Client: The target is the peptidyl-prolyl cis-trans isomerase Pin1: MSSEKVRASHILIKHQGSRRKSSWKDPDGSLISATTRDDAVSQLQSLRQELLSDPASFSDLASRHSHCSSAKRGGDLGPFGRGQMQKPFEEATFALKVGEISDIVDTDSGVHIIKRTG

The starting nanobody, numbered sequentially along its chain, is: QVQLVESGGGLVQAGGSLRLSCAASGFPSDDGVNGWYRQAPGKEREFVAAIMDLRFFIYYADSVKGRFTISRDNAKNTVYLQMNSLKPEDTAVYYCAVFRISSKGDLNTDTYWGQGTQVTVSS

Consultant: Every structure and effect on binding here is predicted, not measured.

Client: What does Val33→Pro do in the nanobody's CDR1?

Consultant: Val33 packs against the target's Trp24, Ser69 and Lys72. The variant ranks lower, with no reliable binding pose. Proline removes a backbone NH and may distort the loop.

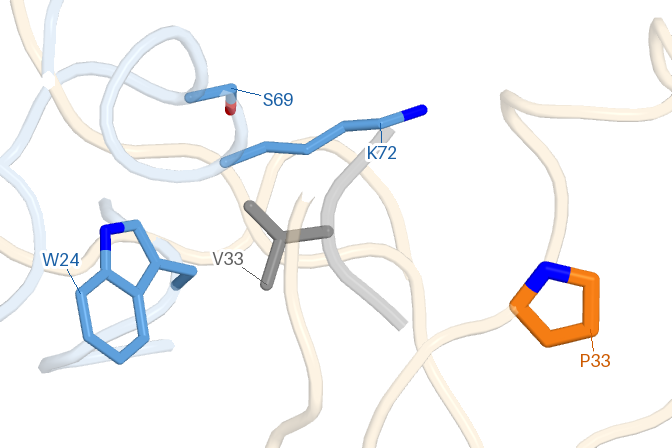
Val33→Pro, overlaid on the earlier pose near Trp24, Ser69 and Lys72, with the old side chain gray, the new orange and target residues blue. Dashes in these pictures mark polar contacts in a single prediction; the text goes by what most predictions agree on, which may be fewer bonds.

Client: And Tyr59→Arg in CDR2?

Consultant: Tyr59 lies against the target's Trp24. This ranks lower too, and the pose is uncertain. Arginine probably substitutes poorly for aromatic packing.

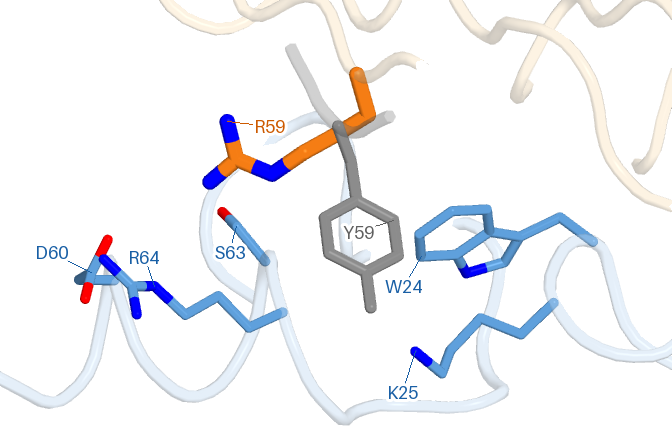
Tyr59→Arg near the target's Trp24, Ser63 and Arg64.

Client: What about Phe57→Leu, also in CDR2?

Consultant: Phe57 rests on the target's Ser59, Asp60 and Ser63. Leucine ranks lower, leaving the starting sequence as the working design. No dependable pose emerges, perhaps because this interface needs the ring's broad contact.

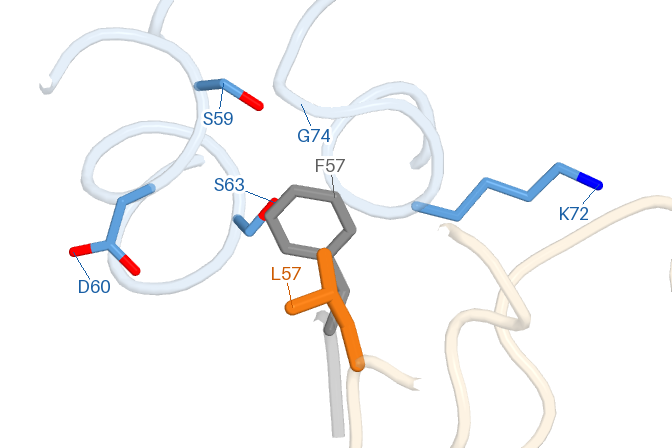
Phe57→Leu near the target's Ser59, Asp60 and Ser63.

Client: Suppose Val33→Ile comes with Ser103→Asn and Gly105→Ala in CDR3?

Consultant: Val33 sits against the target's Trp24, Ser69 and Lys72, Ser103 has no stable partner, and Gly105 shares a backbone hydrogen bond with Gln84. The variant ranks higher and becomes the working design. Ile33 keeps the same neighbors, Asn103 stays free, and Ala105 bonds to the target's Gln86 backbone instead. Isoleucine may fill its space better, though no replacement is isolated.

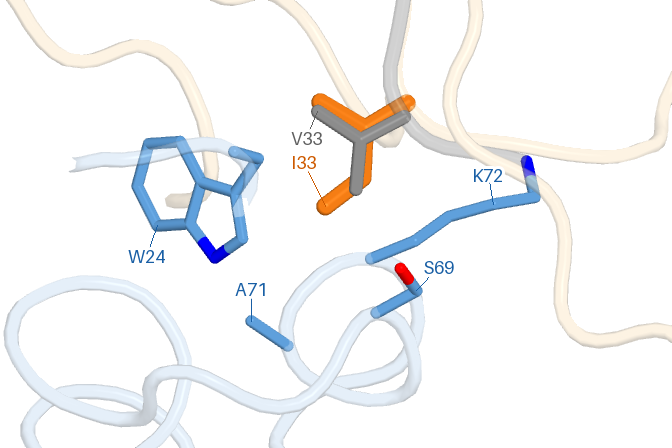
Val33→Ile near the target's Trp24, Ser69 and Lys72.

Client: How do Leu54→Asp and Thr109→Asp fare?

Consultant: Leu54 in CDR2 makes no lasting contact, while Thr109 in CDR3 hydrogen-bonds to the target's Ser69. The pair ranks higher and is kept. Asp54 grazes the target's Lys72, and Asp109 bonds to both the backbone and side chain of Ser69. The binder's Asn108 also gains a bond to Lys14. Richer hydrogen bonding plausibly helps.

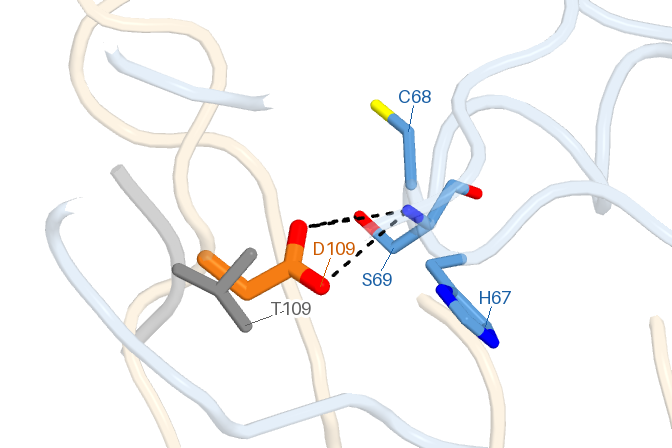
Thr109→Asp near the target's His67, Cys68 and Ser69.

Client: What of Phe99→Trp with Asn108→Asp, both in CDR3?

Consultant: Phe99 packs on the target's Ser23 and Trp24, and Asn108 bonds to Lys14 and leans on Arg20. Together they rank higher and join the working design. Trp99 extends its packing to the target's Ser22 and Pro27, while Asp108 forms salt bridges with Lys14 and Arg20. The larger ring, the complementary charge, or both could be responsible.

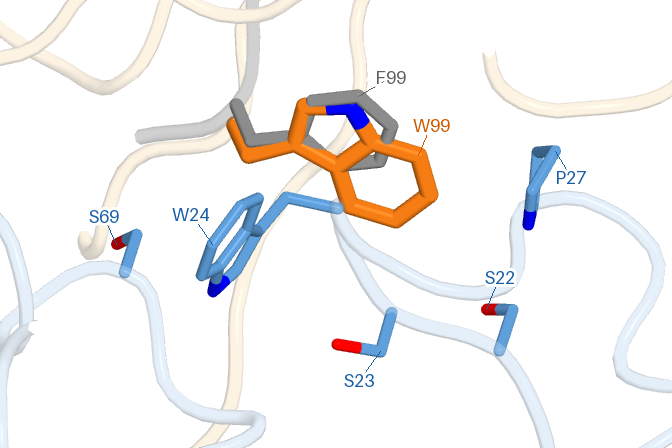
Phe99→Trp near the target's Ser22, Ser23, Trp24 and Pro27.

Client: Next, Gly32→Thr, Leu107→Ile and Asp110→Ile?

Consultant: Gly32 brushes the target's Lys72, Leu107 nestles among Leu77, Met85, Phe89 and His112, and Asp110 pairs with Arg20. The variant ranks far lower. Thr32 still only brushes Lys72, Ile107 trades its partners for the target's His10 and Ser109, and Ile110 loses the salt bridge. Poorer pocket fit and lost charge pairing are both plausible causes.

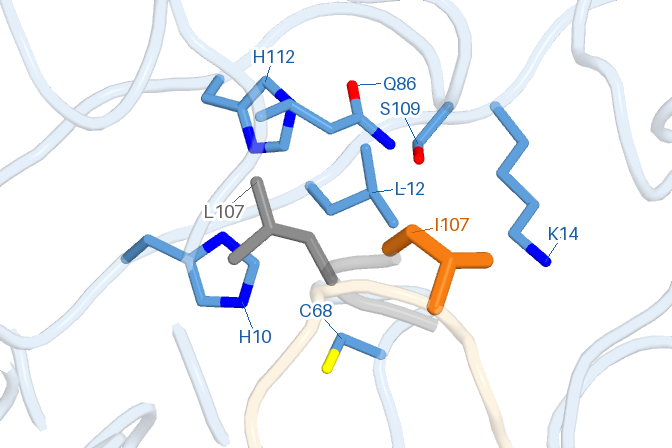
Leu107→Ile near the target's His10, Ser109 and His112.

Client: What does Phe57→Leu do in the present working design?

Consultant: Phe57 now lies on the target's Ser63 and Arg64. This time leucine ranks higher and is carried forward. It only skims Ser63, and the binder's Asp106 loses a salt bridge to Arg19, so the contacts don't explain the gain. The effect evidently depends on the surrounding sequence.

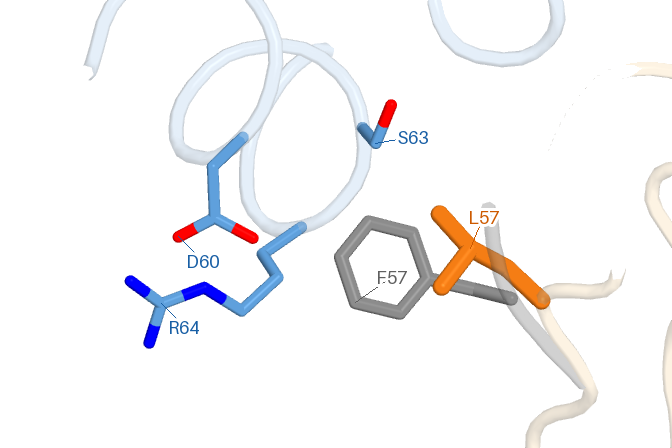
Phe57→Leu near the target's Asp60, Ser63 and Arg64.

Client: And Thr111→Val in CDR3?

Consultant: Thr111 has no regular contact with Pin1. The ranking is about level, so threonine stays. Valine also makes none, which probably explains the indifference, although the binder's Asp106 regains its bridge to Arg19.

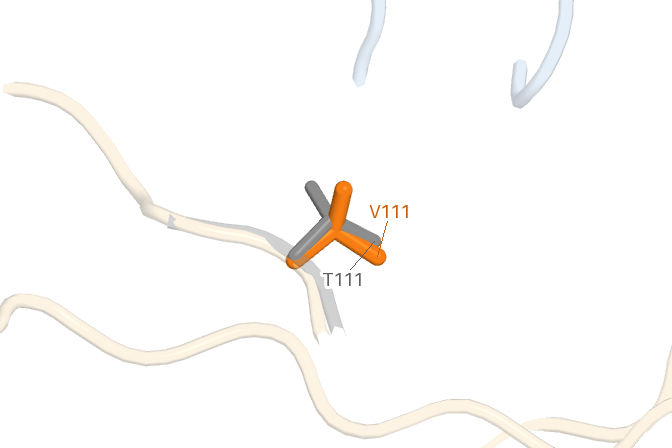
Thr111→Val, with no target residue close enough to draw.

Client: How about Pro28→Thr and Asp30→Thr in CDR1, plus Lys104→Leu in CDR3?

Consultant: Pro28 has no steady partner, and Asp30's backbone bonds to the target's Lys72. Lys104 bonds to the backbones of Leu77 and Pro79 and packs on Met85. The variant ranks about the same and is not adopted. Thr28 stays free, Thr30 keeps the backbone bond, and Leu104 packs on the target's Leu77 and Met85, perhaps offsetting the lost hydrogen bonds.

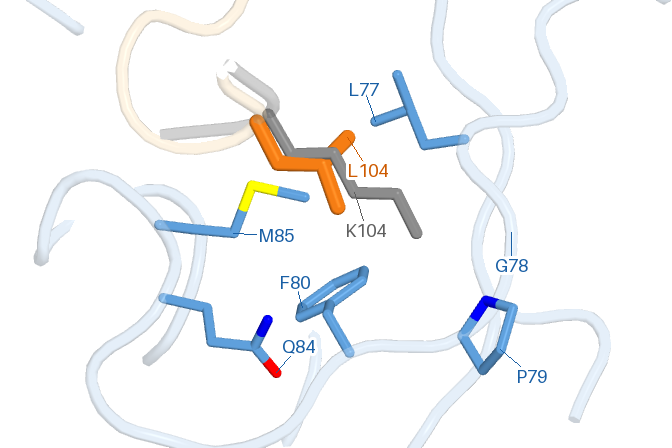
Lys104→Leu near the target's Leu77, Pro79 and Met85.

Client: What happens with Asp31→Ile, Tyr59→Arg and Asp108→Gly?

Consultant: Asp31 grazes the target's Lys72. Tyr59 packs on Trp24 and Arg64 and bonds to Ser63's backbone, while Asp108 bridges to Lys14 and rests on Arg20. This ranks far lower. Ile31 loses contact, Arg59 has only a bond to the target's Ser63, and Gly108 hardly reaches Arg20 and Ser109. Losing both aromatic packing and a salt bridge likely hurts.

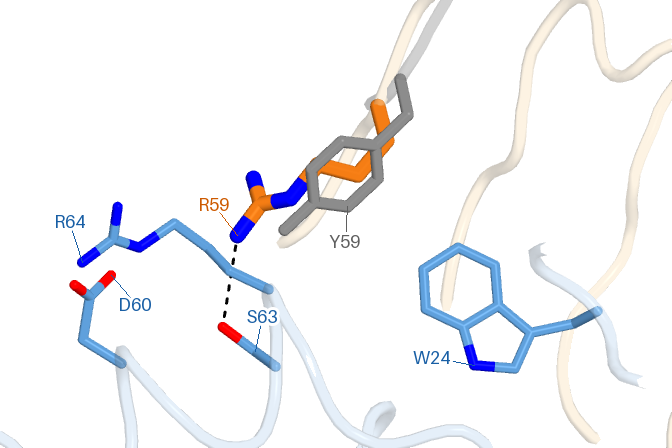
Tyr59→Arg near the target's Trp24, Ser63 and Arg64.

Client: And Tyr59→Arg with Asp110→Tyr?

Consultant: Tyr59 touches the target's Trp24, Ser63 and Arg64, and Asp110 pairs with Arg20. The pair ranks far lower. Arg59 still contacts Trp24 and Ser63 but not Arg64, and Tyr110 merely brushes Arg20. Both replacements make the binder more positive, which probably suits these basic patches badly.

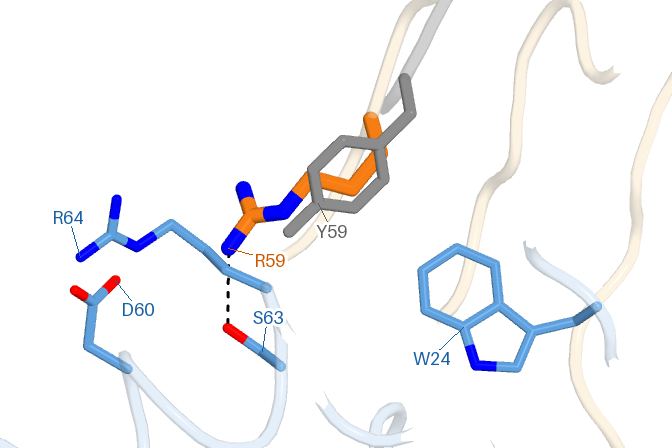
Tyr59→Arg beside the target's Trp24, Asp60, Ser63 and Arg64.

Client: What about Ala50→Ser, Ala105→Asn and Asp109→Tyr?

Consultant: Ala50 in CDR2 packs on the target's Trp24, and Ala105 lightly touches Gln84, Met85 and Gln86. Asp109 bonds to Arg20 and Ser69 and lies against Cys68. The variant ranks far lower, without a trustworthy pose. Tyrosine may be too bulky for Asp109's niche, but the other replacements could contribute.

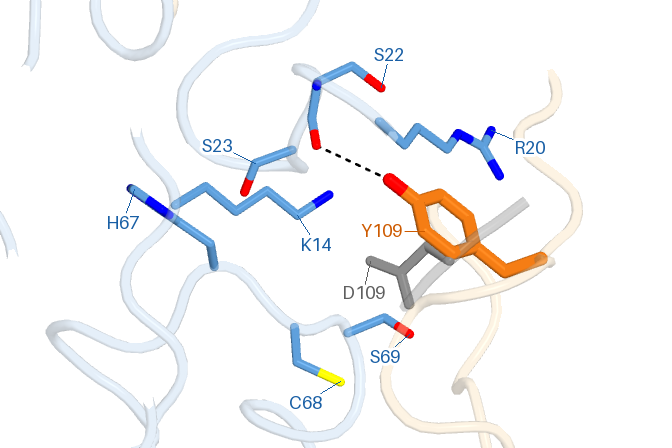
Asp109→Tyr near the target's Arg20, Cys68 and Ser69.

Client: Then Leu57→Val, Tyr59→Arg and Asp108→Arg?

Consultant: Leu57 skims the target's Ser63, Tyr59 contacts Trp24, Ser63 and Arg64, and Asp108 engages Lys14 and Arg20. The combination ranks lower. Val57 still skims Ser63, but Arg59 sits near the target's Arg64 and Arg108 near its Arg20, suggesting charge repulsion.

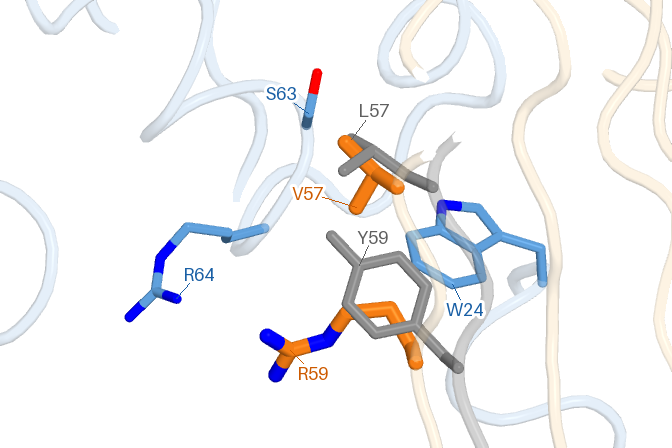
Tyr59→Arg and Leu57→Val near the target's Trp24, Ser63 and Arg64.

Client: How do Arg55→Lys, Asp106→Gln and Asp109→Thr compare?

Consultant: Arg55 in CDR2 has no stable contact. Asp106 bridges to the target's Arg20 and bonds through its backbone to Arg19, Gln86 and Ser109, while Asp109 holds Arg20, Cys68 and Ser69. They rank far lower. Lys55 stays free, Gln106 loses the bridge and the Gln86 bond, and Thr109 keeps only a bond to Ser69. Removing two carboxylates likely weakens the polar network.

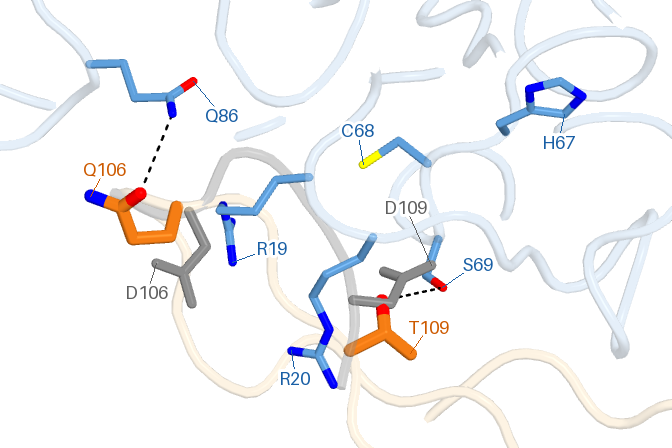
Asp106→Gln and Asp109→Thr near the target's Arg19, Arg20, Ser69 and Gln86.

Client: And Gly32→Asp with Ala50→Ser?

Consultant: Gly32's backbone bonds to the target's Lys72, and Ala50 lies against Trp24. This variant ranks far lower. Both contacts persist, so they don't explain the drop. Position 32 may need glycine's flexibility, or a hydroxyl may be unwelcome beside the tryptophan.

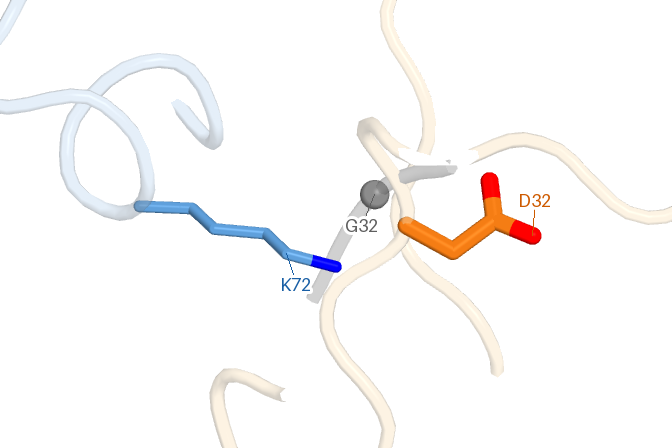
Gly32→Asp near the target's Lys72.

Client: Which design is best overall?

Consultant: The working design, carrying Val33→Ile, Leu54→Asp, Phe57→Leu, Phe99→Trp, Ser103→Asn, Gly105→Ala, Asn108→Asp and Thr109→Asp. It ranks far higher than the start, with a confidently predicted interface: QVQLVESGGGLVQAGGSLRLSCAASGFPSDDGINGWYRQAPGKEREFVAAIMDDRFLIYYADSVKGRFTISRDNAKNTVYLQMNSLKPEDTAVYYCAVWRISNKADLDDDTYWGQGTQVTVSS

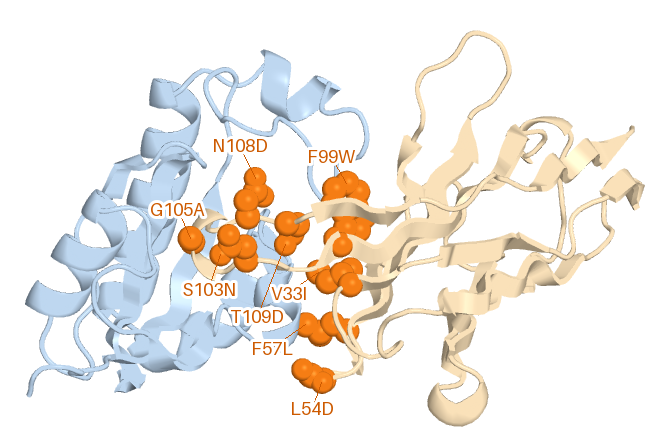
The final complex, with Pin1 pale blue, the nanobody pale orange and side chains that differ from the start as orange spheres.

Client: So what does Pin1 want from a binder?

Consultant: The predictions favor nonpolar and aromatic packing around the target's Trp24, supplied by the binder's Ile33, Tyr37, Ala50, Met52, Tyr59 and Trp99. They also favor an acidic CDR3, with Asp106, Asp108 and Asp110 facing the target's Lys14 and Arg20, and Asp109 bonding to its Ser69. Between them, the binder's Leu107 fits against the target's Met85, Phe89 and His112.

On the binder, they disfavor proline at 33 and arginine at 59. Judging from combined replacements only, they also argue against removing those aspartates, isoleucine at 107, serine at 50 and any enlargement of Gly32. Positions 28, 30, 104 and 111 appear more tolerant, while the preference at 57 depends on the rest of the design.